The binder covers a mostly helical surface of large ribosomal subunit protein bL9. One part of this surface presents tyrosines, an arginine and a nearby loop, while the other sets methionine and leucine among charged and polar side chains. The binder is a helical miniprotein of 65 residues.

Target sequence: MKIILIQEVDNVGRRGQIVNVSDGYARNYLIPRKLAMPASAANLKYVETQKLNWAKQEAKLKDEAEVLAKALGDVRIAVTKKVGEGDSLYGSVTTMEIADGLSHRGFSIELRKIRLEHPIKTLGEYTIPIKLHAEVTAHIKLLVQREGEAEAPAEA

Starting binder sequence: SEAERERLIRDIAEDIAEAREHIAEAEEFLRRAESPERRARLERVLAKEREILRDLQAMMRELLS

Folding the sequences together gives this model.
């Protein structure tokens, strides 16, 4: 079935692109969810009239992401974790914990936007990328601290 | 092509696994939530991730049929 994408669909195509997909995929998933429409002559003309509006919407989304990235650029969050031997955690810092820390700073960030390649398993300071838009990535600072920090090492 | 379909299936399977991990973690955090505000946020996270999982599973069903 020949369709026009009206939203970007990961691994399928971009908004406005004409693609061939199985009839079931188009009729049972893409079209009902308003992600695509049949590539009829009328729908092709509709898509053509929408291109300027879609470009404006995309520019607005990018501008909003840039504003948020600027606000996030100075954000520093801290997590306190129990440690085992050395600096190794008795667990890890996950995207959920980072999102929770951001929430306490007044930022509601979706989990999928937090780009943590692997769960953090050691104490230290980390720079965490937040992908807000395809072209906009913010960076925050994360400090992973030892629980019971009041017991500082003796002076050498 | 068949290579593109196989890549899409693999990518969706990875996204399903990620969504399931997010759901499990959010459920654990919700059990420990101490404030109504934090509980409400976690419920919104759960609802979003469950919707994502349903959509991904629907995509997978259509690609495998």
């Amino acid at each position: 079935m020949k369709i026009i994408l009206i939203q970007e669909v990961d691994n399928v195509g971009r908004r406005g692109q004409i693609v061939n997909v199985s009839d079931g995929y188009a009729r049972n998933y893409l079209i009902p969810r308003k992600l695509a429409m049949p590539a009829s002559a009328a729908n092709l003309k509709y898509v053509e009239t929408q291109k300027l509006n879609w470009a404006k919407q995309e520019a607005k989304l990018k501008d909003e992401a840039e504003v948020l990235a600027k606000a996030l650029g100075d954000v520093r969050i801290a997590v306190t974790k129990k440690v085992g031997e050395g600096d190794s955690l008795y667990g890890s810092v996950t995207t959920m914990e980072i999102a929770d820390g951001l929430s306490h700073r007044g930022f509601s960030i979706e989990l999928r936007k937090i780009r943590l390649e692997h769960p953090i398993k050691t104490l230290g300071e980390y720079t965490i990328p937040i992908k807000l838009h395809a072209e906009v990535t913010a960076h925050i600072k994360l400090l992973v601290q030892r629980e019971g920090e009041a017991e500082a090492p003796a002076e050498a | 092509s068949e290579a593109e379909r196989e890549r899409l299936i693999r990518d969706i399977a990875e996204d399903i696994a990620e969504a399931r991990e997010h759901i499990a973690e959010a459920e654990e955090f919700l059990r420990r939530a101490e404030s109504p505000e934090r509980r409400a946020r976690l419920e919104r996270v759960l609802a979003k991730e469950r919707e994502i999982l349903r959509d991904l599973q629907a995509m997978m069903r259509e690609l495998l049929s």

Every structure and binding outcome here comes from prediction, and none has been measured. Each variant makes one replacement in the parent sequence, meaning the best design so far, and is compared with that parent.

Problem: Does p.Leu56Tyr strengthen predicted binding to the target?

Solution: No, predicted binding stays about the same. Leu56, in the binder's second helix, has no steady target contact, and tyrosine only grazes target Asp10, Asn11 and Arg112. The larger ring apparently buries too little surface to matter. The parent sequence is unchanged.

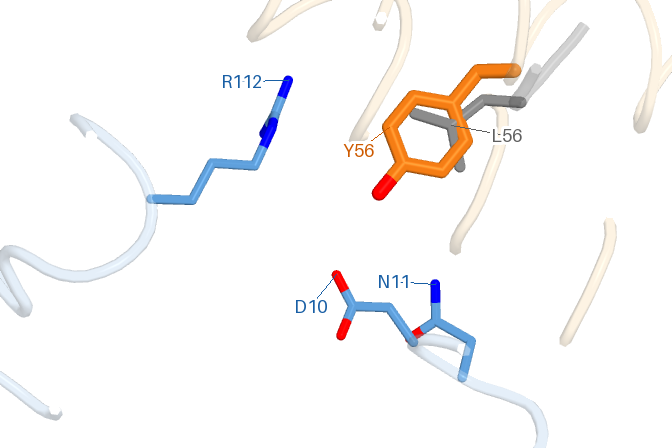
The p.Leu56Tyr replacement, with the old side chain in gray, the new one in orange, and target Asp10, Asn11 and Arg112 in blue. In every panel, a dashed line is a polar contact in that particular model; only those that persist from model to model count as bonds in the text.

Problem: Is the binder expected to bind better with p.Asp55Phe?

Solution: No, worse. In the second helix, Asp55 forms a salt bridge with target Arg33. Phenylalanine cannot supply that charge pairing, which may explain the loss, though the variant cannot be placed reliably enough to describe its contacts. Asp55 stays.

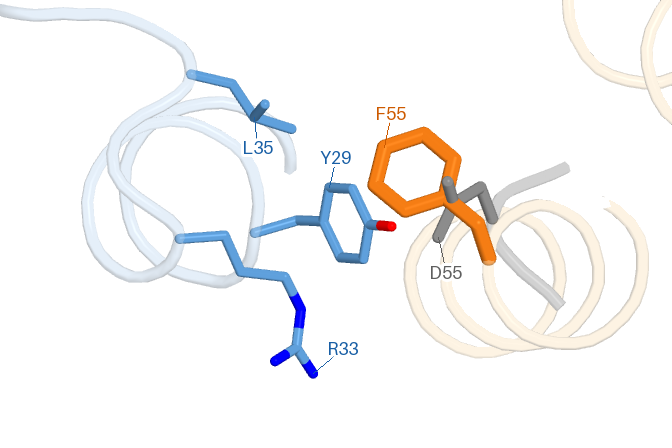
The p.Asp55Phe replacement with target Tyr29, Arg33 and Leu35.

Problem: Weaker or stronger in prediction: the binder with p.Glu25Tyr?

Solution: Much weaker. Glu25, in the first helix, hydrogen bonds to target Thr94 and rests against Thr94 and Met96, although it also lies near the negative charge of target Glu97. The tyrosine variant has no dependable bound arrangement. Glutamate's fit probably matters more than any relief from charge repulsion, and Glu25 is kept.

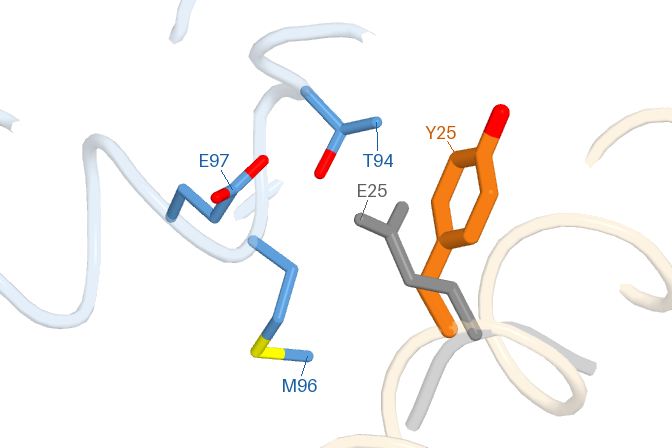
The p.Glu25Tyr replacement with target Thr94, Met96 and Glu97.

Problem: Is p.Arg41Tyr harmful or helpful to the modelled complex?

Solution: Helpful, by a large margin. Arg41, in the second helix, makes a salt bridge with target Asp100 and both touches and hydrogen bonds to Ser103. Tyrosine still lies against Ser103, but hydrogen bonds to the backbone of target Ala99. Binder Arg38 gains a hydrogen bond to Ser103 and contact with target His104, and binder Glu25 is no longer close to target Glu97.

A plausible reading is that the rigid ring holds its hydroxyl at the target backbone while Arg38 serves the nearby polar side chains. This variant becomes the parent sequence.

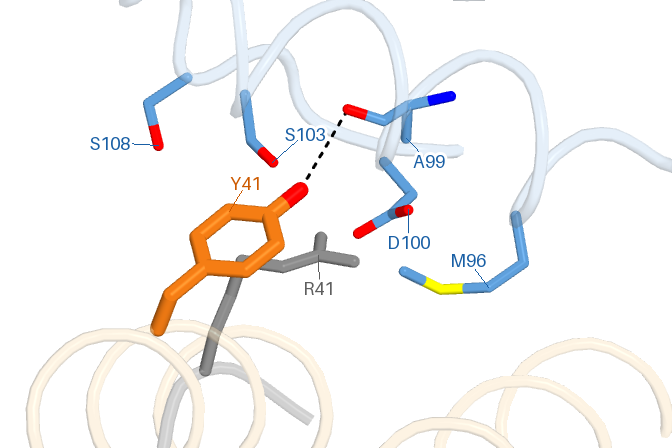
The p.Arg41Tyr replacement with target Ala99, Asp100 and Ser103 among the surrounding residues.

Problem: Is p.Glu49Gln bad news for predicted binding?

Solution: Yes, predicted binding suffers. Both side chains touch target Leu111 from the second helix, while farther along, binder Glu62 loses contact with target Asn28. Glutamine keeps roughly the same shape without the charge, so charge may matter, but the local contacts do not explain the result. Glu49 stays.

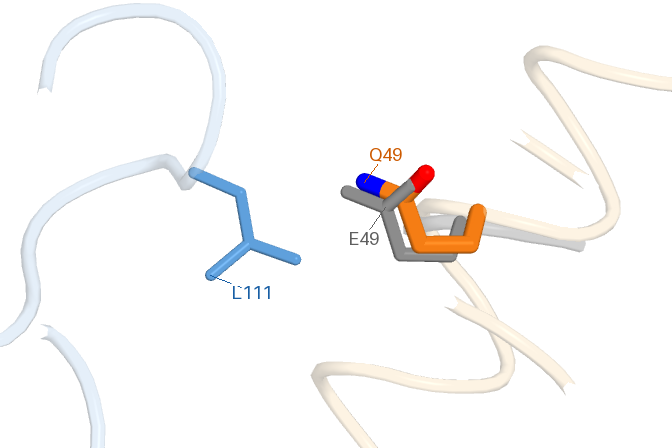
The p.Glu49Gln replacement beside target Leu111.

Problem: Is the p.Arg38Gln variant predicted to be the better binder?

Solution: No, it is predicted to be far worse. From the second helix, Arg38 forms a salt bridge with target Asp100, hydrogen bonds to Ser103 and leans on His104. Glutamine offers only a hydrogen bond to Asp100.

Elsewhere, binder Glu18 pairs with target Arg112 and binder Tyr41 adds packing against Ala99 and Ser108, but binder Met59 and Glu62 lose contact with target Tyr25 and Asn28, respectively. Arginine's reach and positive charge seem to suit this acidic spot, and the parent sequence keeps it.

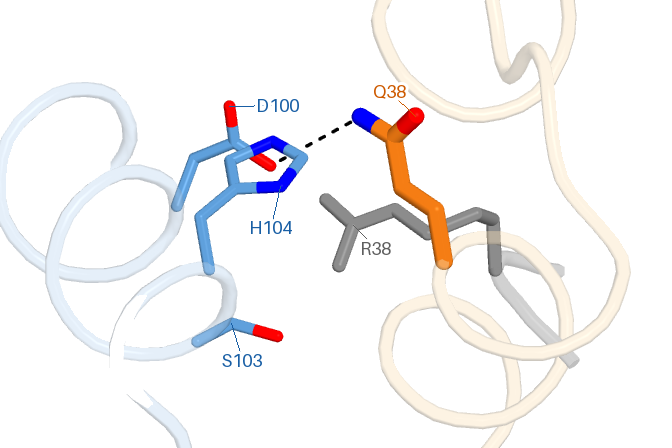
The p.Arg38Gln replacement with target Asp100, Ser103 and His104.

Problem: Does p.Tyr41His strengthen computed binding?

Solution: No, computed binding gets much weaker. Histidine touches and hydrogen bonds to target Ser103, but the bond to the Ala99 backbone is gone. Binder Ala26 gains contact with target Met96, and binder Glu25 again approaches the like charge of Glu97. The shorter ring probably cannot reach as far as tyrosine's hydroxyl. Tyr41 stays.

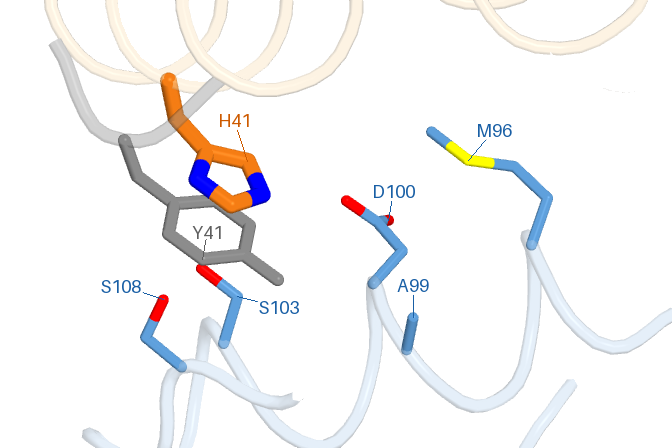
The p.Tyr41His replacement near target Ala99, Asp100 and Ser103.

Problem: Is the binder predicted to bind better with p.Arg61Pro?

Solution: No, worse. Neither residue makes a lasting target contact from this position late in the second helix, so contacts offer no explanation. Proline lacks the backbone NH used in helical hydrogen bonds and may disturb the segment that faces target Tyr25 and Tyr29. Arg61 is kept.

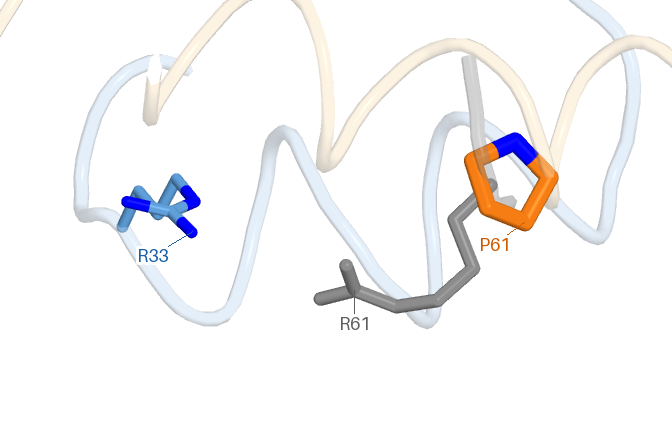
The p.Arg61Pro replacement with target Arg33.

Problem: Weaker or stronger in prediction: the binder with p.Tyr41Met?

Solution: Much weaker. Methionine preserves the packing against target Ser103 but has no hydroxyl for the Ala99 backbone. Binder Arg38 also moves its hydrogen bond from target Ser103 to His104. As with histidine, touching Ser103 appears insufficient without the backbone bond. The parent sequence is unchanged.

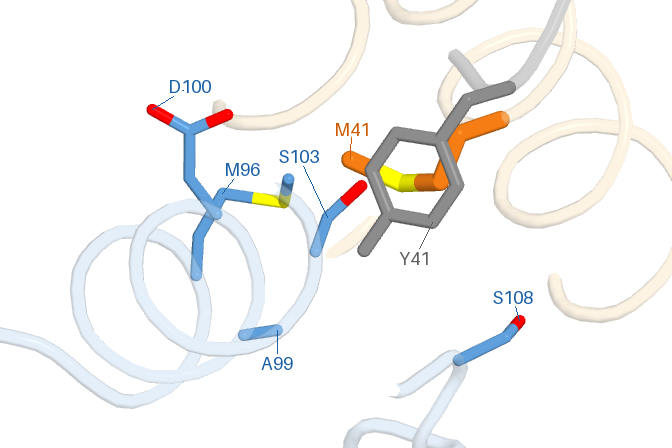
The p.Tyr41Met replacement near target Ala99, Asp100 and Ser103.

Problem: Is p.Tyr41Ile harmful or helpful to the modelled complex?

Solution: Harmful. Isoleucine also loses the bond to target Ala99, but nestles against Ser103, Gly106, Phe107 and Ser108. Binder Ala26 and Arg38 gain packing with target Met96 and Ser103, respectively, while binder Glu25 comes close to Glu97. The broader packing may explain why the loss is smaller than with histidine or methionine. Tyr41 is retained.

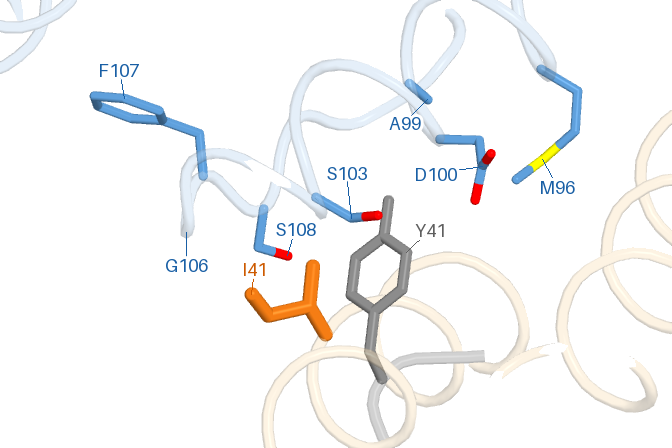
The p.Tyr41Ile replacement near target Ala99, Ser103, Gly106, Phe107 and Ser108.

Problem: Does p.His22Trp spell trouble for predicted binding?

Solution: Yes, predicted binding falls sharply. His22, in the first helix, sits against target Leu111, and tryptophan extends that contact to Thr95 and Arg112. Salt bridges appear from binder Glu18 to target Arg112 and from binder Lys48 to target Glu110, while binder Glu25 nears the negative Glu97.

These mostly added contacts do not readily explain the loss. The bulky ring may shift the helices into a poorer overall fit. His22 stays.

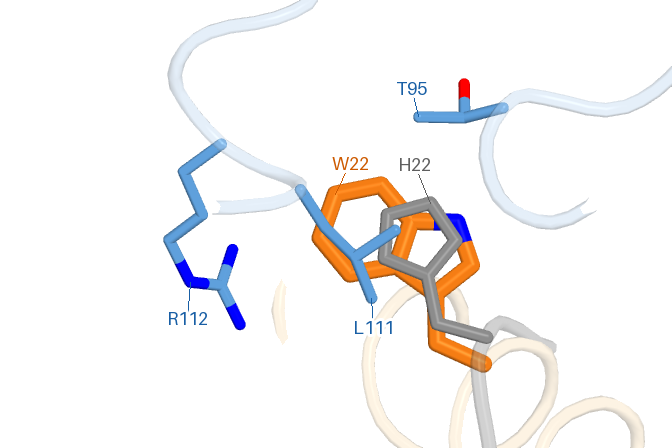
The p.His22Trp replacement with target Thr95, Leu111 and Arg112.

Problem: Is the p.Glu62Gly variant predicted to be the better binder?

Solution: No, it is predicted to be comparable. Near the end of the second helix, Glu62 touches target Asn28. Glycine instead makes a hydrogen bond between its backbone and that of target Tyr25, and binder Ser65 gains one to Asn28. These bonds may offset the missing side chain. The parent sequence keeps Glu62.

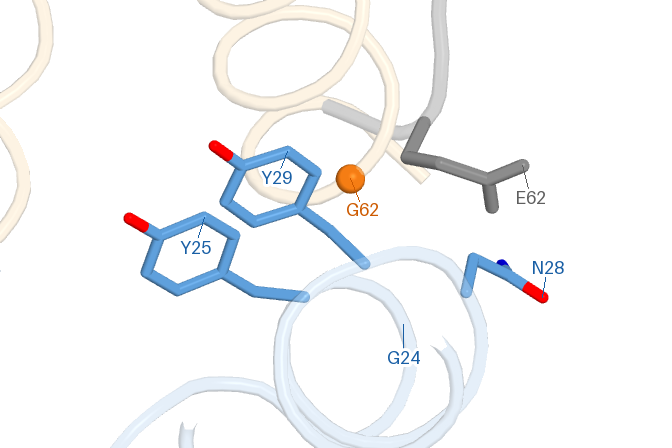
The p.Glu62Gly replacement with target Gly24, Tyr25, Asn28 and Tyr29.

Problem: Does p.Glu49Asp strengthen predicted binding?

Solution: No, predicted binding gets much weaker. Glu49 lies against target Leu111, whereas the aspartate variant's placement is too uncertain to assign contacts. Aspartate keeps the charge but is shorter and less suited to a helix. Since glutamine also does worse, this position may need both glutamate's length and its charge. Glu49 remains.

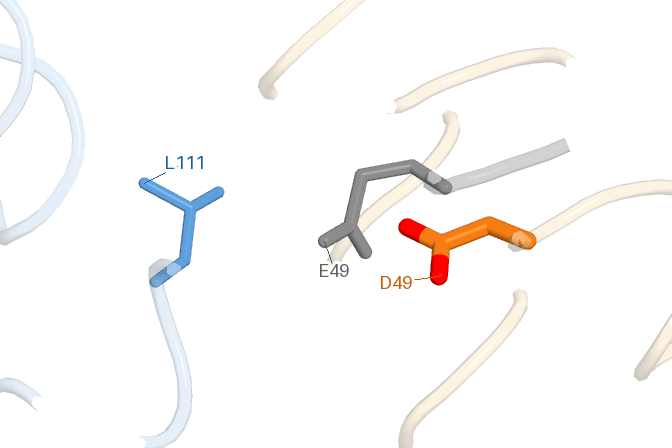
The p.Glu49Asp replacement beside target Leu111.

Problem: Is the binder expected to bind better with p.Ile12Thr?

Solution: Yes, better. Ile12, in the first helix, only brushes target Asn11, and threonine has no persistent target contact. The gains lie elsewhere: binder Arg7 hydrogen bonds to the backbone of target Asn11, and binder Glu25 to that of target Met96. The effect seems indirect, perhaps because the smaller side chain lets the helix settle differently. This variant, which also carries Tyr41, becomes the parent sequence.

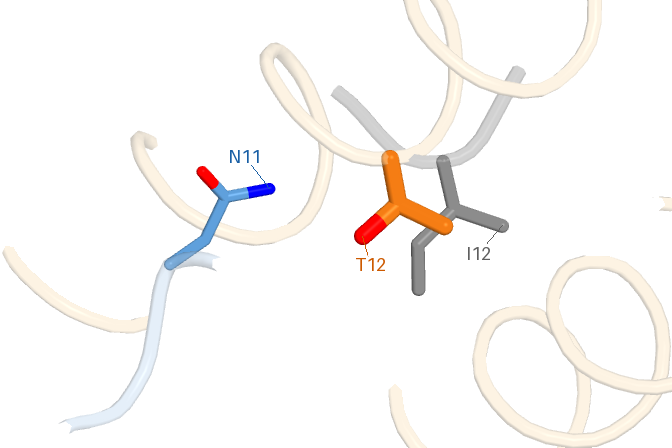
The p.Ile12Thr replacement with target Asn11.

Problem: Weaker or stronger in prediction: the binder with p.Ala26Trp?

Solution: Much weaker. Ala26, in the first helix, makes only glancing contact with target Met96, and the tryptophan variant yields no trustworthy bound structure. There is probably too little room for so large a ring, since a light contact need not mean an empty pocket. Ala26 stays.

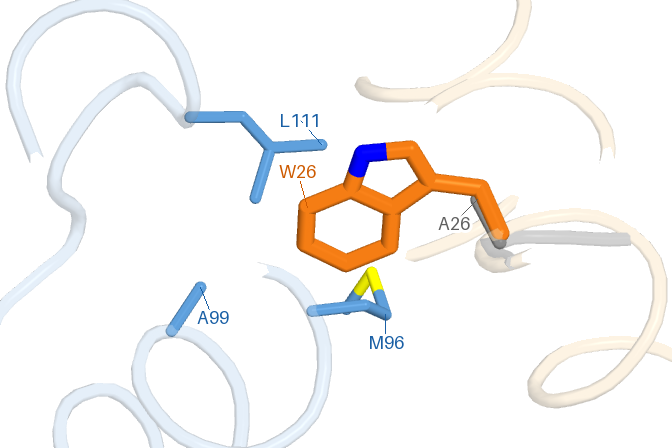
The p.Ala26Trp variant laid onto the parent's pose, with target Met96, Ala99 and Leu111.

Problem: Is p.Leu42Tyr harmful or helpful to the modelled complex?

Solution: Helpful. Leu42, in the second helix, scarcely reaches target Met96. Tyrosine packs against both Met96 and Asp100 and hydrogen bonds to Asp100. It likely suits this boundary because its ring can cover the nonpolar methionine while its hydroxyl meets the acidic neighbour. The replacement is carried forward.

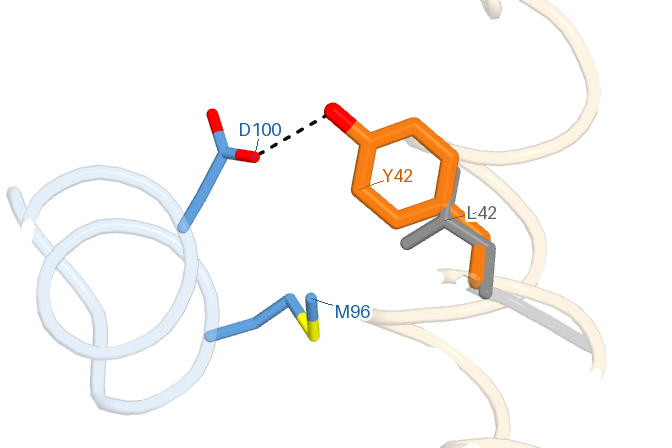
The p.Leu42Tyr replacement with target Met96 and Asp100.

The best design overall combines p.Ile12Thr, p.Arg41Tyr and p.Leu42Tyr. It is predicted to bind far better than the starting binder, and its interface is modelled with confidence.

Final binder sequence: SEAERERLIRDTAEDIAEAREHIAEAEEFLRRAESPERRAYYERVLAKEREILRDLQAMMRELLS

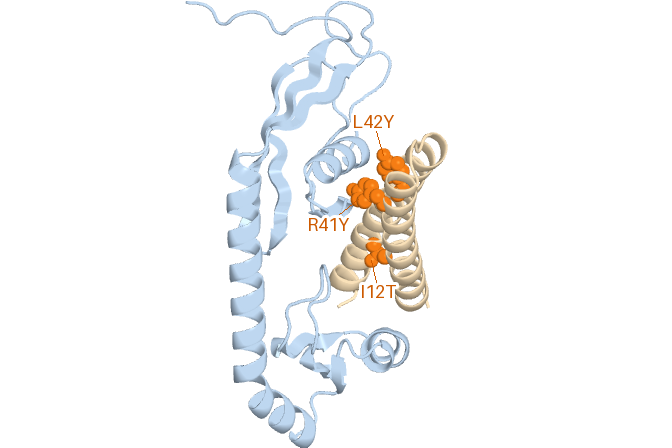
The whole final complex, with the target in pale blue, the binder in pale orange and the side chains that differ from the start as orange spheres.

The predictions favor a binder that engages the target helix from Met96 to His104 with both packing and hydrogen bonds. On the binder, that means tyrosine at 41 to reach the Ala99 backbone, tyrosine at 42 to span Met96 and Asp100, and a long, positive arginine at 38 for Asp100 and Ser103. They also favor binder Glu25 against target Thr94 and Met96, binder His22 and Glu49 beside target Leu111, and an acidic binder Asp55 opposite target Arg33. Threonine is preferred to isoleucine at binder position 12, apparently indirectly, while positions 56 and 62 tolerate the replacements tried.

The predictions disfavor bulky rings at binder positions 22, 25, 26 and 55, proline at 61, glutamine at 38, shortening or neutralizing Glu49, and giving up the backbone hydrogen bond of Tyr41. On this surface, an aromatic replacement is predicted to help where it both fits and finds a hydrogen bond partner.